Nanobody design against arsenate reductase

The target is arsenate reductase (glutaredoxin) from Pseudomonadota: MITYTLYHNPRCSKSRQTLSLLEQHGITPNIVLYLKTPPSPAILASCLTALGLSPRALLRTQEEAYTTLNLASEQCTDAQLLQAMSDNPALIERPIVMKQTADSCQAILGRPPENVLQLLSQ

The starting nanobody, numbered sequentially along its chain rather than by an antibody scheme, is: QVQLQESGGGLVEAGGSLRLSCLGSGLISIPAMYGWFRQAPGKEREFVASINAAGDSTNYADSVKGRFTISRDNAKNTVYLQMSSLKPEDTAVYYCAGWIGPNSRVWGQGTQVTVSS

Predicted starting complex, target first:
């Protein structure tokens, strides 16, 4: 069984376009409205593992919380960055698409949205 | 890094139940997905069950479907395999696996499950 999960912001055009591409290919993903239901630090860490990215690569550095929490500081540990994203989900770059099969777990950032097609050709 | 430690194996009569646990460690390397595999003597390691990061998508081998349940506690970084209606054919060493990167998987040391008739 193949499952897709989309961490979605309906007000983000790239997030909407990514969803549209999934739907055009007959996929109805599990949608997580991460601004309303923030992922825990553990779930974020799992997503980063599947993406092959560091926590800093997922931070939206233009967000007010990035500055007010001084997240640019090199003294911030990865755990602190994950907690900050969980507490302030606007910091989380989007959309994230997770594809899971019985024996594989892959993810991409839908920036550009067409990246999602790499998951579908497999 | 991530180290996976299985526990809960043992000897059980056919029709019985066991619950296996897999404790992961290492904050930055929390697996994107966990799985359970098993290897009987003289056989290749085979897939048993897997679960995603959110805990809401699971997969099972046909041979265990309806009898085994995989679950996950992300706060404890622990994965469970609840085994019910055990058969002698379920006798194997059970391994926990974690996908610690896009192309990287780590294994635990294994725990023996023996089902007597």
């Amino acid at each position: 069984m193949i499952t897709y999960t989309l961490y979605h912001n309906p007000r983000c055009s790239k997030s909407r376009q990514t969803l549209s591409l999934l739907e055009q290919h007959g996929i109805t993903p599990n949608i997580v409205l991460y601004l309303k239901t923030p992922p825990s630090p553990a779930i974020l860490a799992s997503c980063l593992t599947a993406l092959g990215l560091s926590p800093r690569a997922l931070l939206r550095t233009q967000e007010e919380a990035y500055t007010t929490l001084n997240l640019a500081s090199e003294q911030c540990t990865d755990a602190q960055l994950l907690q900050a994203m969980s507490d302030n989900p606007a910091l989380i770059e989007r959309p994230i698409v997770m594809k899971q099969t019985a024996d594989s777990c892959q993810a991409i950032l839908g920036r550009p949205p067409e990246n999602v097609l790499q998951l579908l050709s497999q | 890094q991530v180290q996976l430690q299985e526990s809960g194996g043992g000897l059980v009569e056919a029709g019985g139940s066991l619950r296996l646990s897999c404790l992961g460690s290492g904050l930055i390397s929390i697996p994107a997905m966990y799985g359970w595999f098993r290897q009987a003597p003289g056989k290749e390691r085979e897939f048993v069950a897997s679960i995603n990061a959110a805990g809401d998508s699971t997969n099972y081998a046909d041979s265990v479907k309806g009898r085994f349940t995989i679950s996950r506690d992300n706060a404890k970084n622990t994965v469970y395999l609840q085994m019910s209606s055990l058969k002698p054919e379920d006798t194997a060493v059970y391994y926990c696996a974690g996908w610690i990167g896009p192309n990287s998987r780590v294994w635990g040391q294994g725990t023996q499950v023996t089902v007597s008739s």

All structures and effects described here are computational predictions, and none has been confirmed by experiment.

The first candidate replaces I with V at position 30 in CDR1 and T with N at position 58 in CDR2, and is predicted to boost binding. The shorter V30 gives up contact with target A42 but still rests on A45 and keeps the backbone hydrogen bond to T49, all on one helix. Position 58 has no consistent contact in either form, and binder S57 loses a hydrogen bond to target T3. These contacts do not explain the gain. Both replacements pass into the current lead.

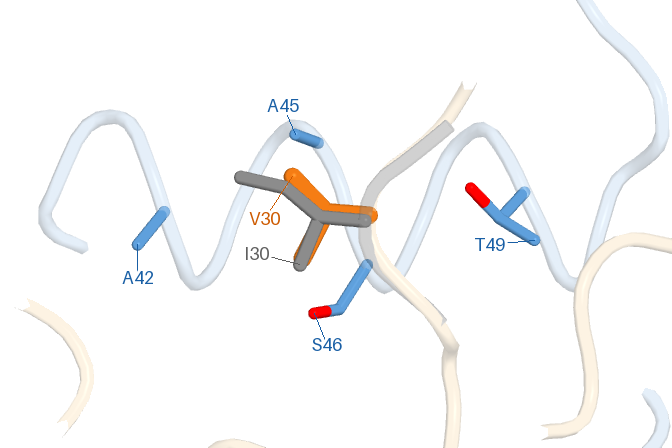
I to V at position 30 near target A42, A45, S46 and T49, with the old side chain gray, the new one orange and the target's residues blue. Throughout, dashed lines are the polar contacts of just the one model drawn; a bond that most other predictions lack is treated as absent in the text.

Combining P to V at position 31 with M to L at position 33, both in CDR1, is expected to reduce affinity sharply. The candidate has no reliable placement on the target. In the current lead, P31 only grazes target S46 and T49, while M33 lies against Q100, D103, S104 and C105. Branched leucine may fit there less well than flexible methionine, or the loop may need proline's rigidity.

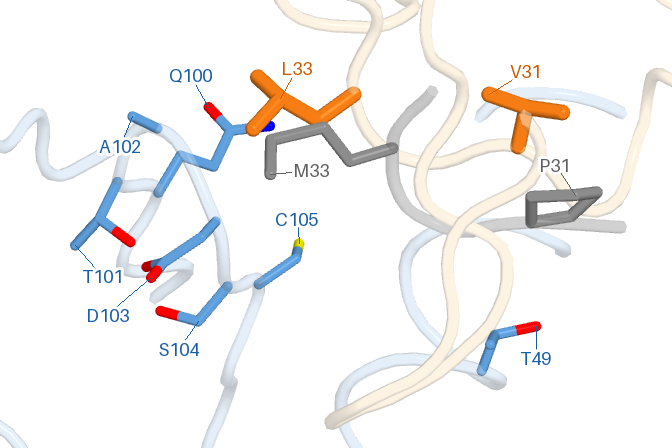
M to L at position 33 and P to V at position 31, with target T49 and Q100 through C105.

With V to T at position 30, and I to H at position 100 and P to V at position 102 in CDR3, the modelled interface deteriorates severely. No dependable complex emerges. Threonine puts a hydroxyl where V30 meets target A45, histidine replaces a side chain that skims T49, and valine removes the ring resting on G52. Any of these could be responsible.

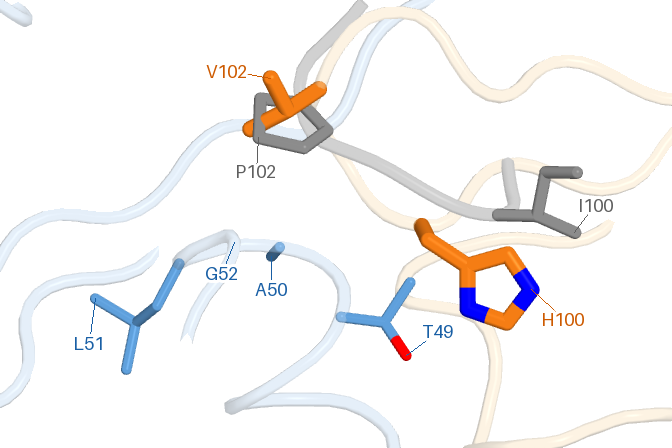
P to V at position 102 and I to H at position 100, overlaid on the earlier pose beside target T49 through G52.

S to D at position 57 in CDR2 is predicted to weaken binding. Serine only brushes target T3 and Q100, whereas aspartate lies against both, hydrogen bonds to T3 and makes a backbone hydrogen bond with Q100. The added contacts do not account for the loss. One possibility is that partly burying a carboxylate beside these uncharged strand residues costs more than the bonds repay.

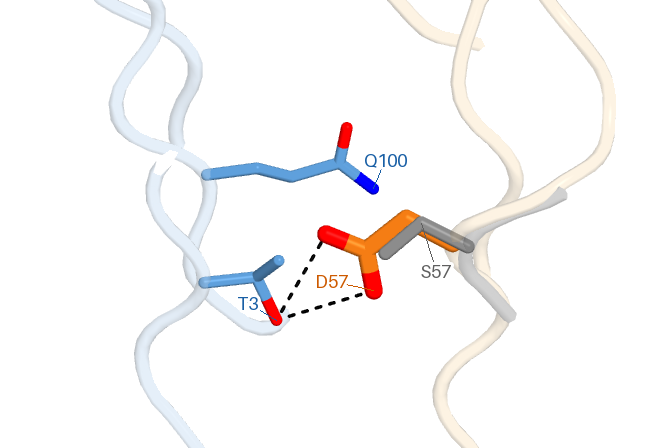
S to D at position 57, with target T3 and Q100.

The next candidate carries A to N at position 32, N to R at position 59 and W to H at position 99, and is predicted to diminish binding greatly. Its position on the target is uncertain. In the current lead, A32 nestles against target T49, A50 and C105, N59 touches A102, and W99 covers D103 and S104 while bonding to the D103 backbone. A larger polar group at 32 or a smaller ring at 99 could plausibly spoil the fit, though neither is isolated.

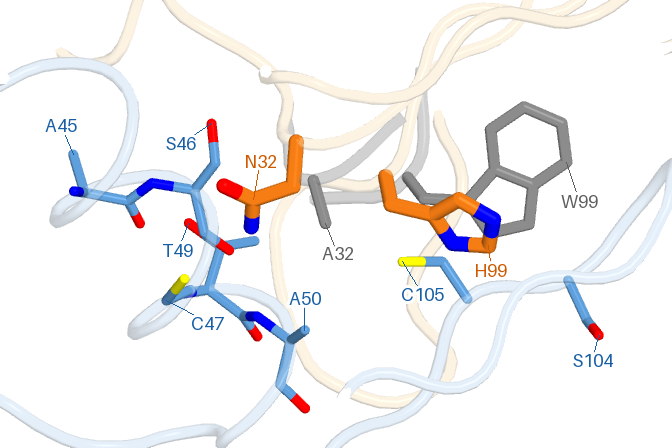
A to N at position 32 and W to H at position 99, overlaid on the earlier pose near target T49, A50, S104 and C105.

Together, S to R at position 50, A to P at position 54 and I to T at position 100 are expected to reduce affinity. The binding geometry is left unresolved. Binder S50 had hydrogen bonded to the backbone of target A102, a short reach that arginine may be too long to reproduce. A54 had leaned on target I43 and binder I100 had grazed T49, so those replacements may also contribute.

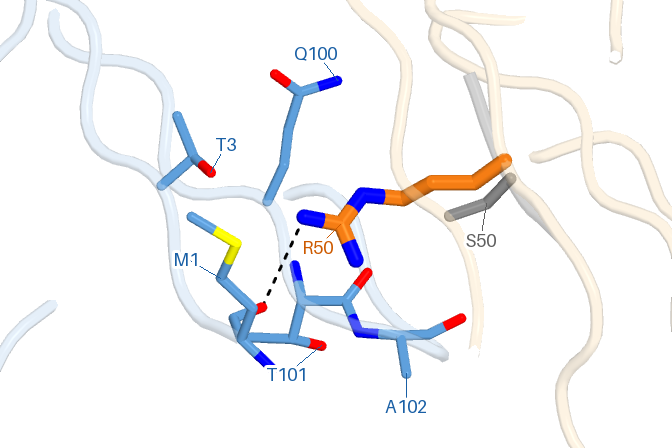
S to R at position 50, with target M1, T3, Q100, T101 and A102.

M to Y at position 33, on its own, is predicted to weaken binding drastically. No convincing bound arrangement remains. Methionine can bend to follow target Q100, D103, S104 and C105, where two strands and their connecting turn meet the binder. A rigid aromatic ring probably cannot, which would also fit the earlier loss in the candidate carrying leucine here.

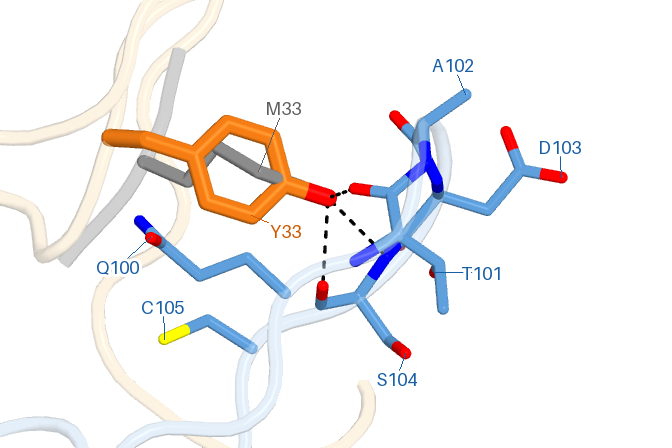
M to Y at position 33, with target Q100 through C105.

When G becomes F at position 101 in CDR3, the modelled interface deteriorates badly. Glycine makes only glancing contact with target T49, yet the phenylalanine candidate cannot be placed with confidence. There may be too little room for a ring beside the helix, or the bulk may reshape CDR3. A residue with little contact can still be hard to replace.

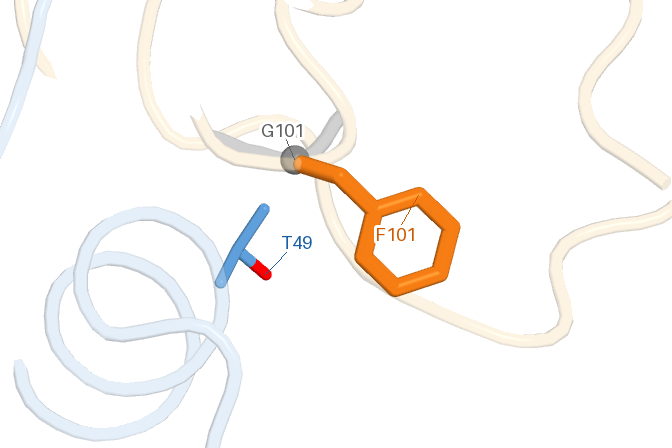
G to F at position 101, with target T49.

Pairing V to I at position 30 with P to V at position 31 is expected to lower affinity a great deal. There is no trustworthy complex to inspect. I30 sat against target A42 and A45 in the starting design, so suspicion falls on position 31. Both candidates with valine there fare poorly, suggesting that proline shapes CDR1 despite its light contact with target S46 and T49.

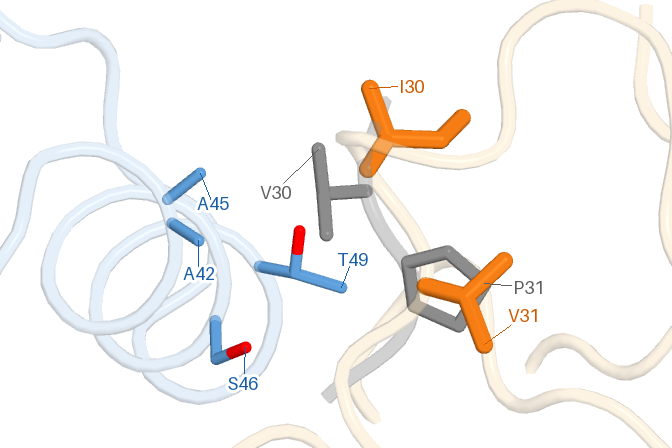
V to I at position 30 and P to V at position 31, with target A42, A45, S46 and T49.

A large predicted drop in binding follows V to L at position 30, M to K at position 33 and S to L at position 50. The nanobody finds no well-defined position. Leucine changes the shape facing target A45, lysine brings a charge to the methionine site beside C105, and leucine at 50 lacks a hydroxyl for the A102 backbone. Their separate costs are unknown.

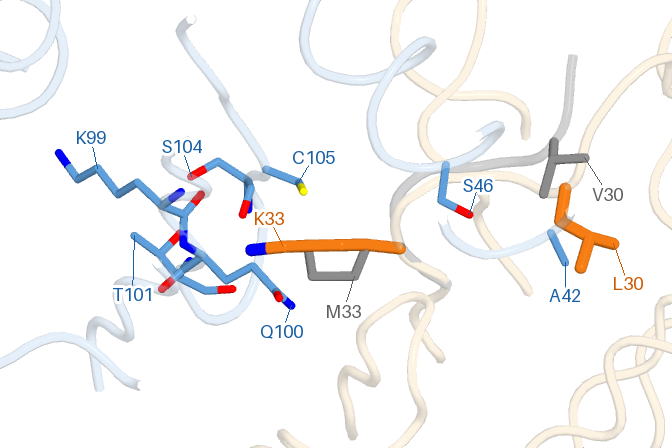
M to K at position 33 and V to L at position 30, overlaid on the earlier pose near target A42, S46, Q100, S104 and C105.

N to K at position 52 in CDR2 is predicted to diminish binding steeply. Asparagine lies against target Q100 and hydrogen bonds to it, as two amides readily do. With lysine, the placement becomes unreliable. A long charged side chain is probably too much for a site that suits a compact neutral one.

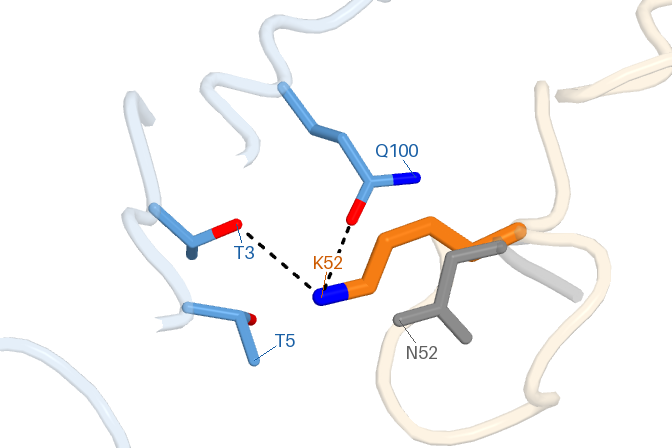
N to K at position 52, with target T3, T5 and Q100.

G to Y at position 101 together with R to I at position 105, both in CDR3, is predicted to weaken binding markedly. No credible complex results. Tyrosine repeats the aromatic bulk that was costly beside target T49, which may be explanation enough. R105 only skims target D103, but removing its positive charge near that acid could add to the loss.

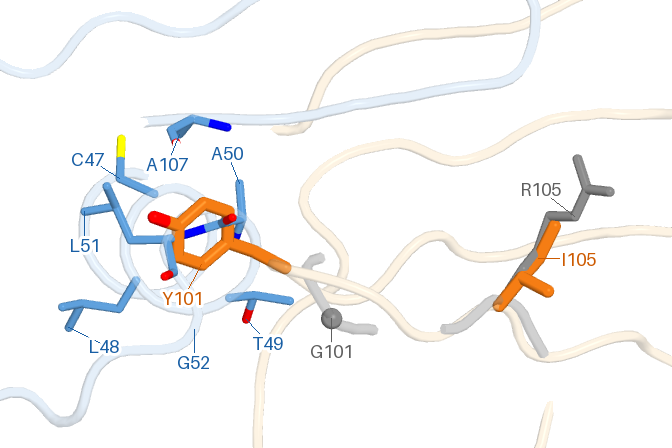
G to Y at position 101 and R to I at position 105, overlaid on the earlier pose near target C47 through G52 and A107.

The modelled interface deteriorates strongly with I to V at position 51 and G to K at position 101. Again the binding geometry is uncertain. Binder I51 has no persistent target contact, and valine is a conservative substitute. Lysine is the likelier cause, being another large side chain where glycine approached target T49.

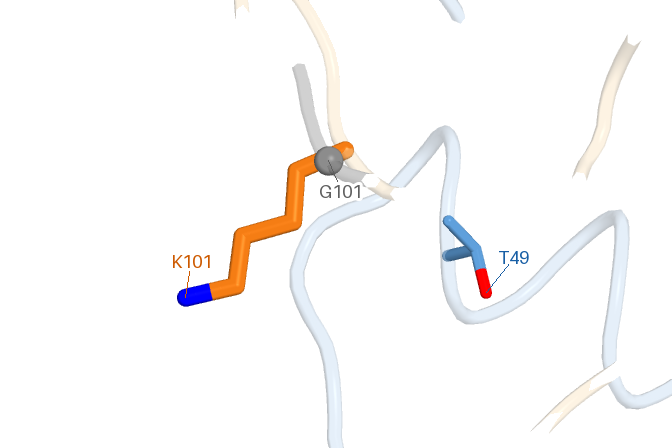
G to K at position 101, overlaid on the earlier pose beside target T49.

A to G at position 53, S to I at position 57 and G to A at position 101 are together expected to enhance affinity. Positions 53 and 101 keep their light contacts, with target I43 and S46 and with T49 respectively. The visible change is I57, which settles against target T3 and Q100 and makes a backbone hydrogen bond with Q100. It occupies the site much as aspartate did but without a charge, a plausible though unisolated source of the gain. Position 101 evidently tolerates a methyl group. All three replacements join the current lead.

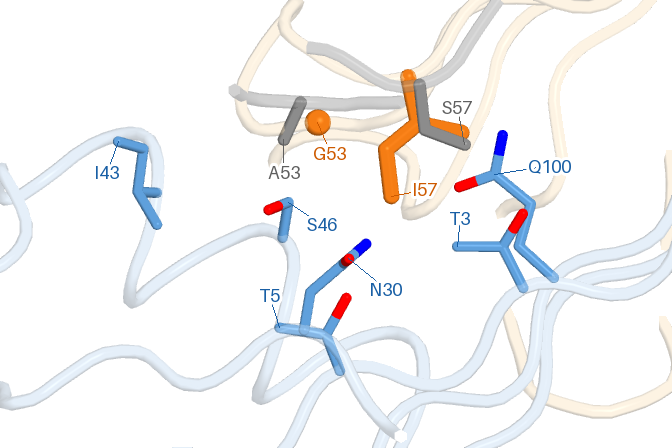
S to I at position 57 and A to G at position 53, with target T3, T5, N30, I43, S46 and Q100.

Changing P to A at position 102 is predicted to diminish binding. Proline rests on target G52, just past the helix, while alanine merely brushes T49, A50, C105 and Q106. Glycine leaves its backbone exposed for a ring to lie against, and proline also stiffens CDR3, so alanine may forfeit both advantages.

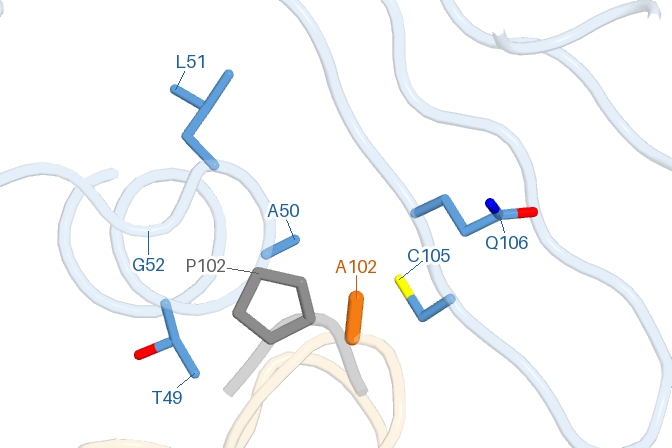
P to A at position 102, with target T49 through G52, C105 and Q106.

Another candidate combines S to T at position 29, P to K at position 31 and A to W at position 101, and is expected to reduce affinity substantially. It has no dependable bound position. All three original residues lightly touch target T49. Losing P31 and putting bulk at 101 both echo earlier losses, so little can be concluded about threonine at 29.

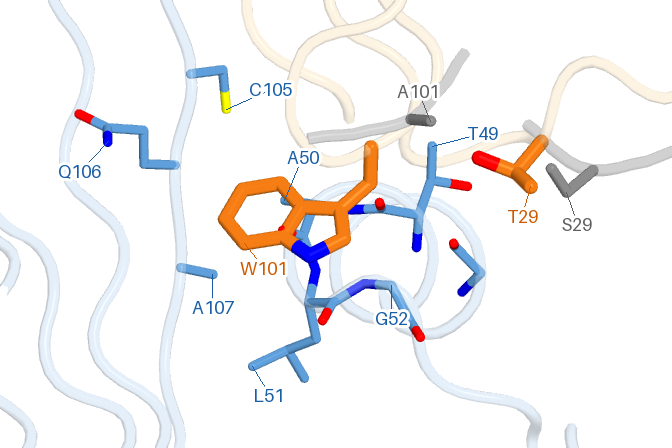
A to W at position 101 and S to T at position 29, overlaid on the earlier pose near target A45, T49 through G52 and C105.

With N to K at position 59 in CDR2, the modelled interface improves. Asparagine touched target A102, whereas lysine stretches along Q100 and T101 and hydrogen bonds to T3. Its methylenes can lie on the strands while its amine reaches a polar partner. That apparently outweighs the loss of binder N52's packing on Q100 and of W99's bond to the D103 backbone. K59 is kept in the current lead.

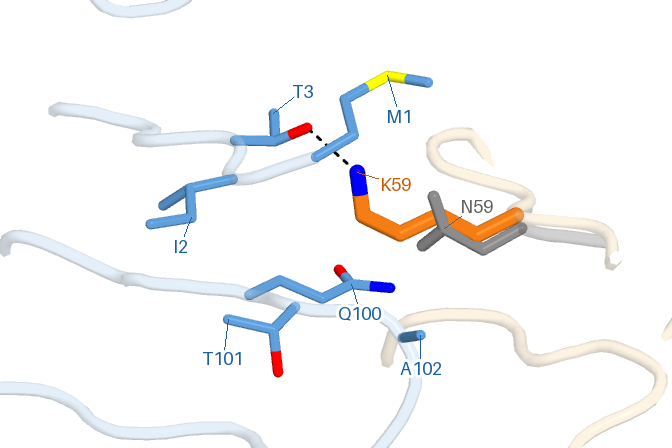
N to K at position 59, with target M1 through T3 and Q100 through A102.

N to F at position 52 is predicted to weaken binding greatly. Asparagine by now only grazes target Q100, while phenylalanine presses against S46, M98, Q100 and C105. Binder P31 gains a backbone hydrogen bond to S46, and W99 regains its bond to D103. However, binder V30 loses its packing on S46, S50 its bond to the A102 backbone, and I57 its backbone bond with Q100. The ring seems to displace its neighbours, suggesting, as lysine did, that this position should stay compact.

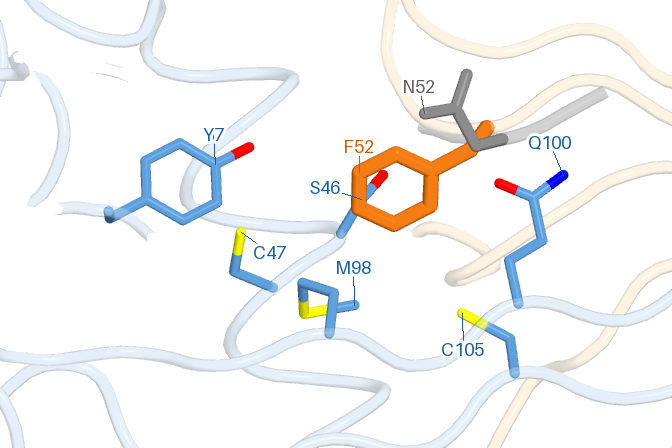
N to F at position 52, with target Y7, S46, C47, M98, Q100 and C105.

A to I at position 32, I to Y at position 51 and A to P at position 101 together are predicted to diminish binding heavily. The complex cannot be modelled reliably. Isoleucine may crowd the space A32 occupies against target T49, A50 and C105. Tyrosine enlarges a residue that only skims Q100, and proline restricts the backbone near T49, so the cause remains open.

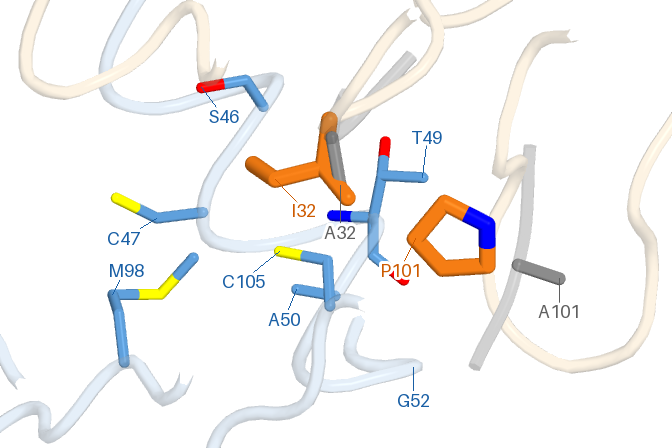
A to I at position 32 and A to P at position 101, overlaid on the earlier pose near target S46, T49, A50, G52 and C105.

The best design overall is the candidate that introduced K59, which also carries V30, G53, I57, N58 and A101. It is predicted to bind far better than the starting nanobody, with moderate confidence in the modelled interface. Its sequence is: QVQLQESGGGLVEAGGSLRLSCLGSGLISVPAMYGWFRQAPGKEREFVASINGAGDINKYADSVKGRFTISRDNAKNTVYLQMSSLKPEDTAVYYCAGWIAPNSRVWGQGTQVTVSS

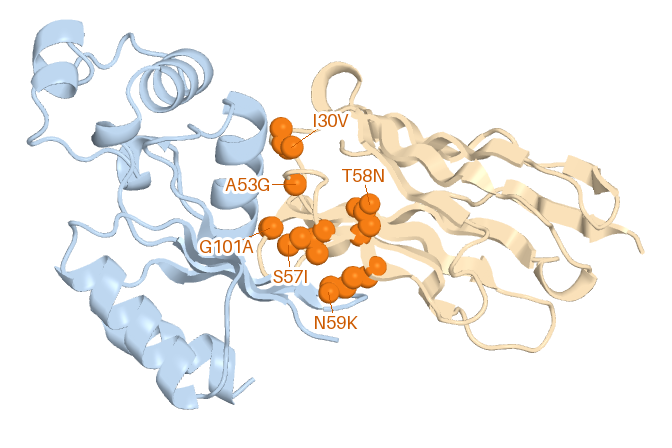
The final complex, with the target pale blue, the binder pale orange and the side chains that differ from the start as orange spheres.

Along the target's helix from A42 to A50, the predictions favor compact side chains. Binder V30 lies on A45 and S46 and bonds through its backbone to T49, which also hydrogen bonds with S29. Binder A32 fits against T49, A50 and C105, A54 meets I43, and framework N74 touches A42. The proline at 102 is worth keeping over target G52, as probably is the one at 31.

Around the target's turn from Q100 to C105, the predictions favor flexible M33, a small hydroxyl at binder position 50 for the A102 backbone, and aromatic cover from F47 on A102 and from F37 and W99 on D103. The improvements with the clearest structural explanation lie beside target T3 and Q100, with nonpolar isoleucine at 57, gained alongside other replacements, and long, amine-tipped lysine at 59.

The predictions disfavor aspartate at 57, large side chains at 52 and 101, and an aromatic ring at 33. Enlarging 32 or 50 also looks risky, though that was only tried in combinations. On this surface, extra contacts appear to help only when the new side chain suits its surroundings and leaves the nanobody's overall fit intact.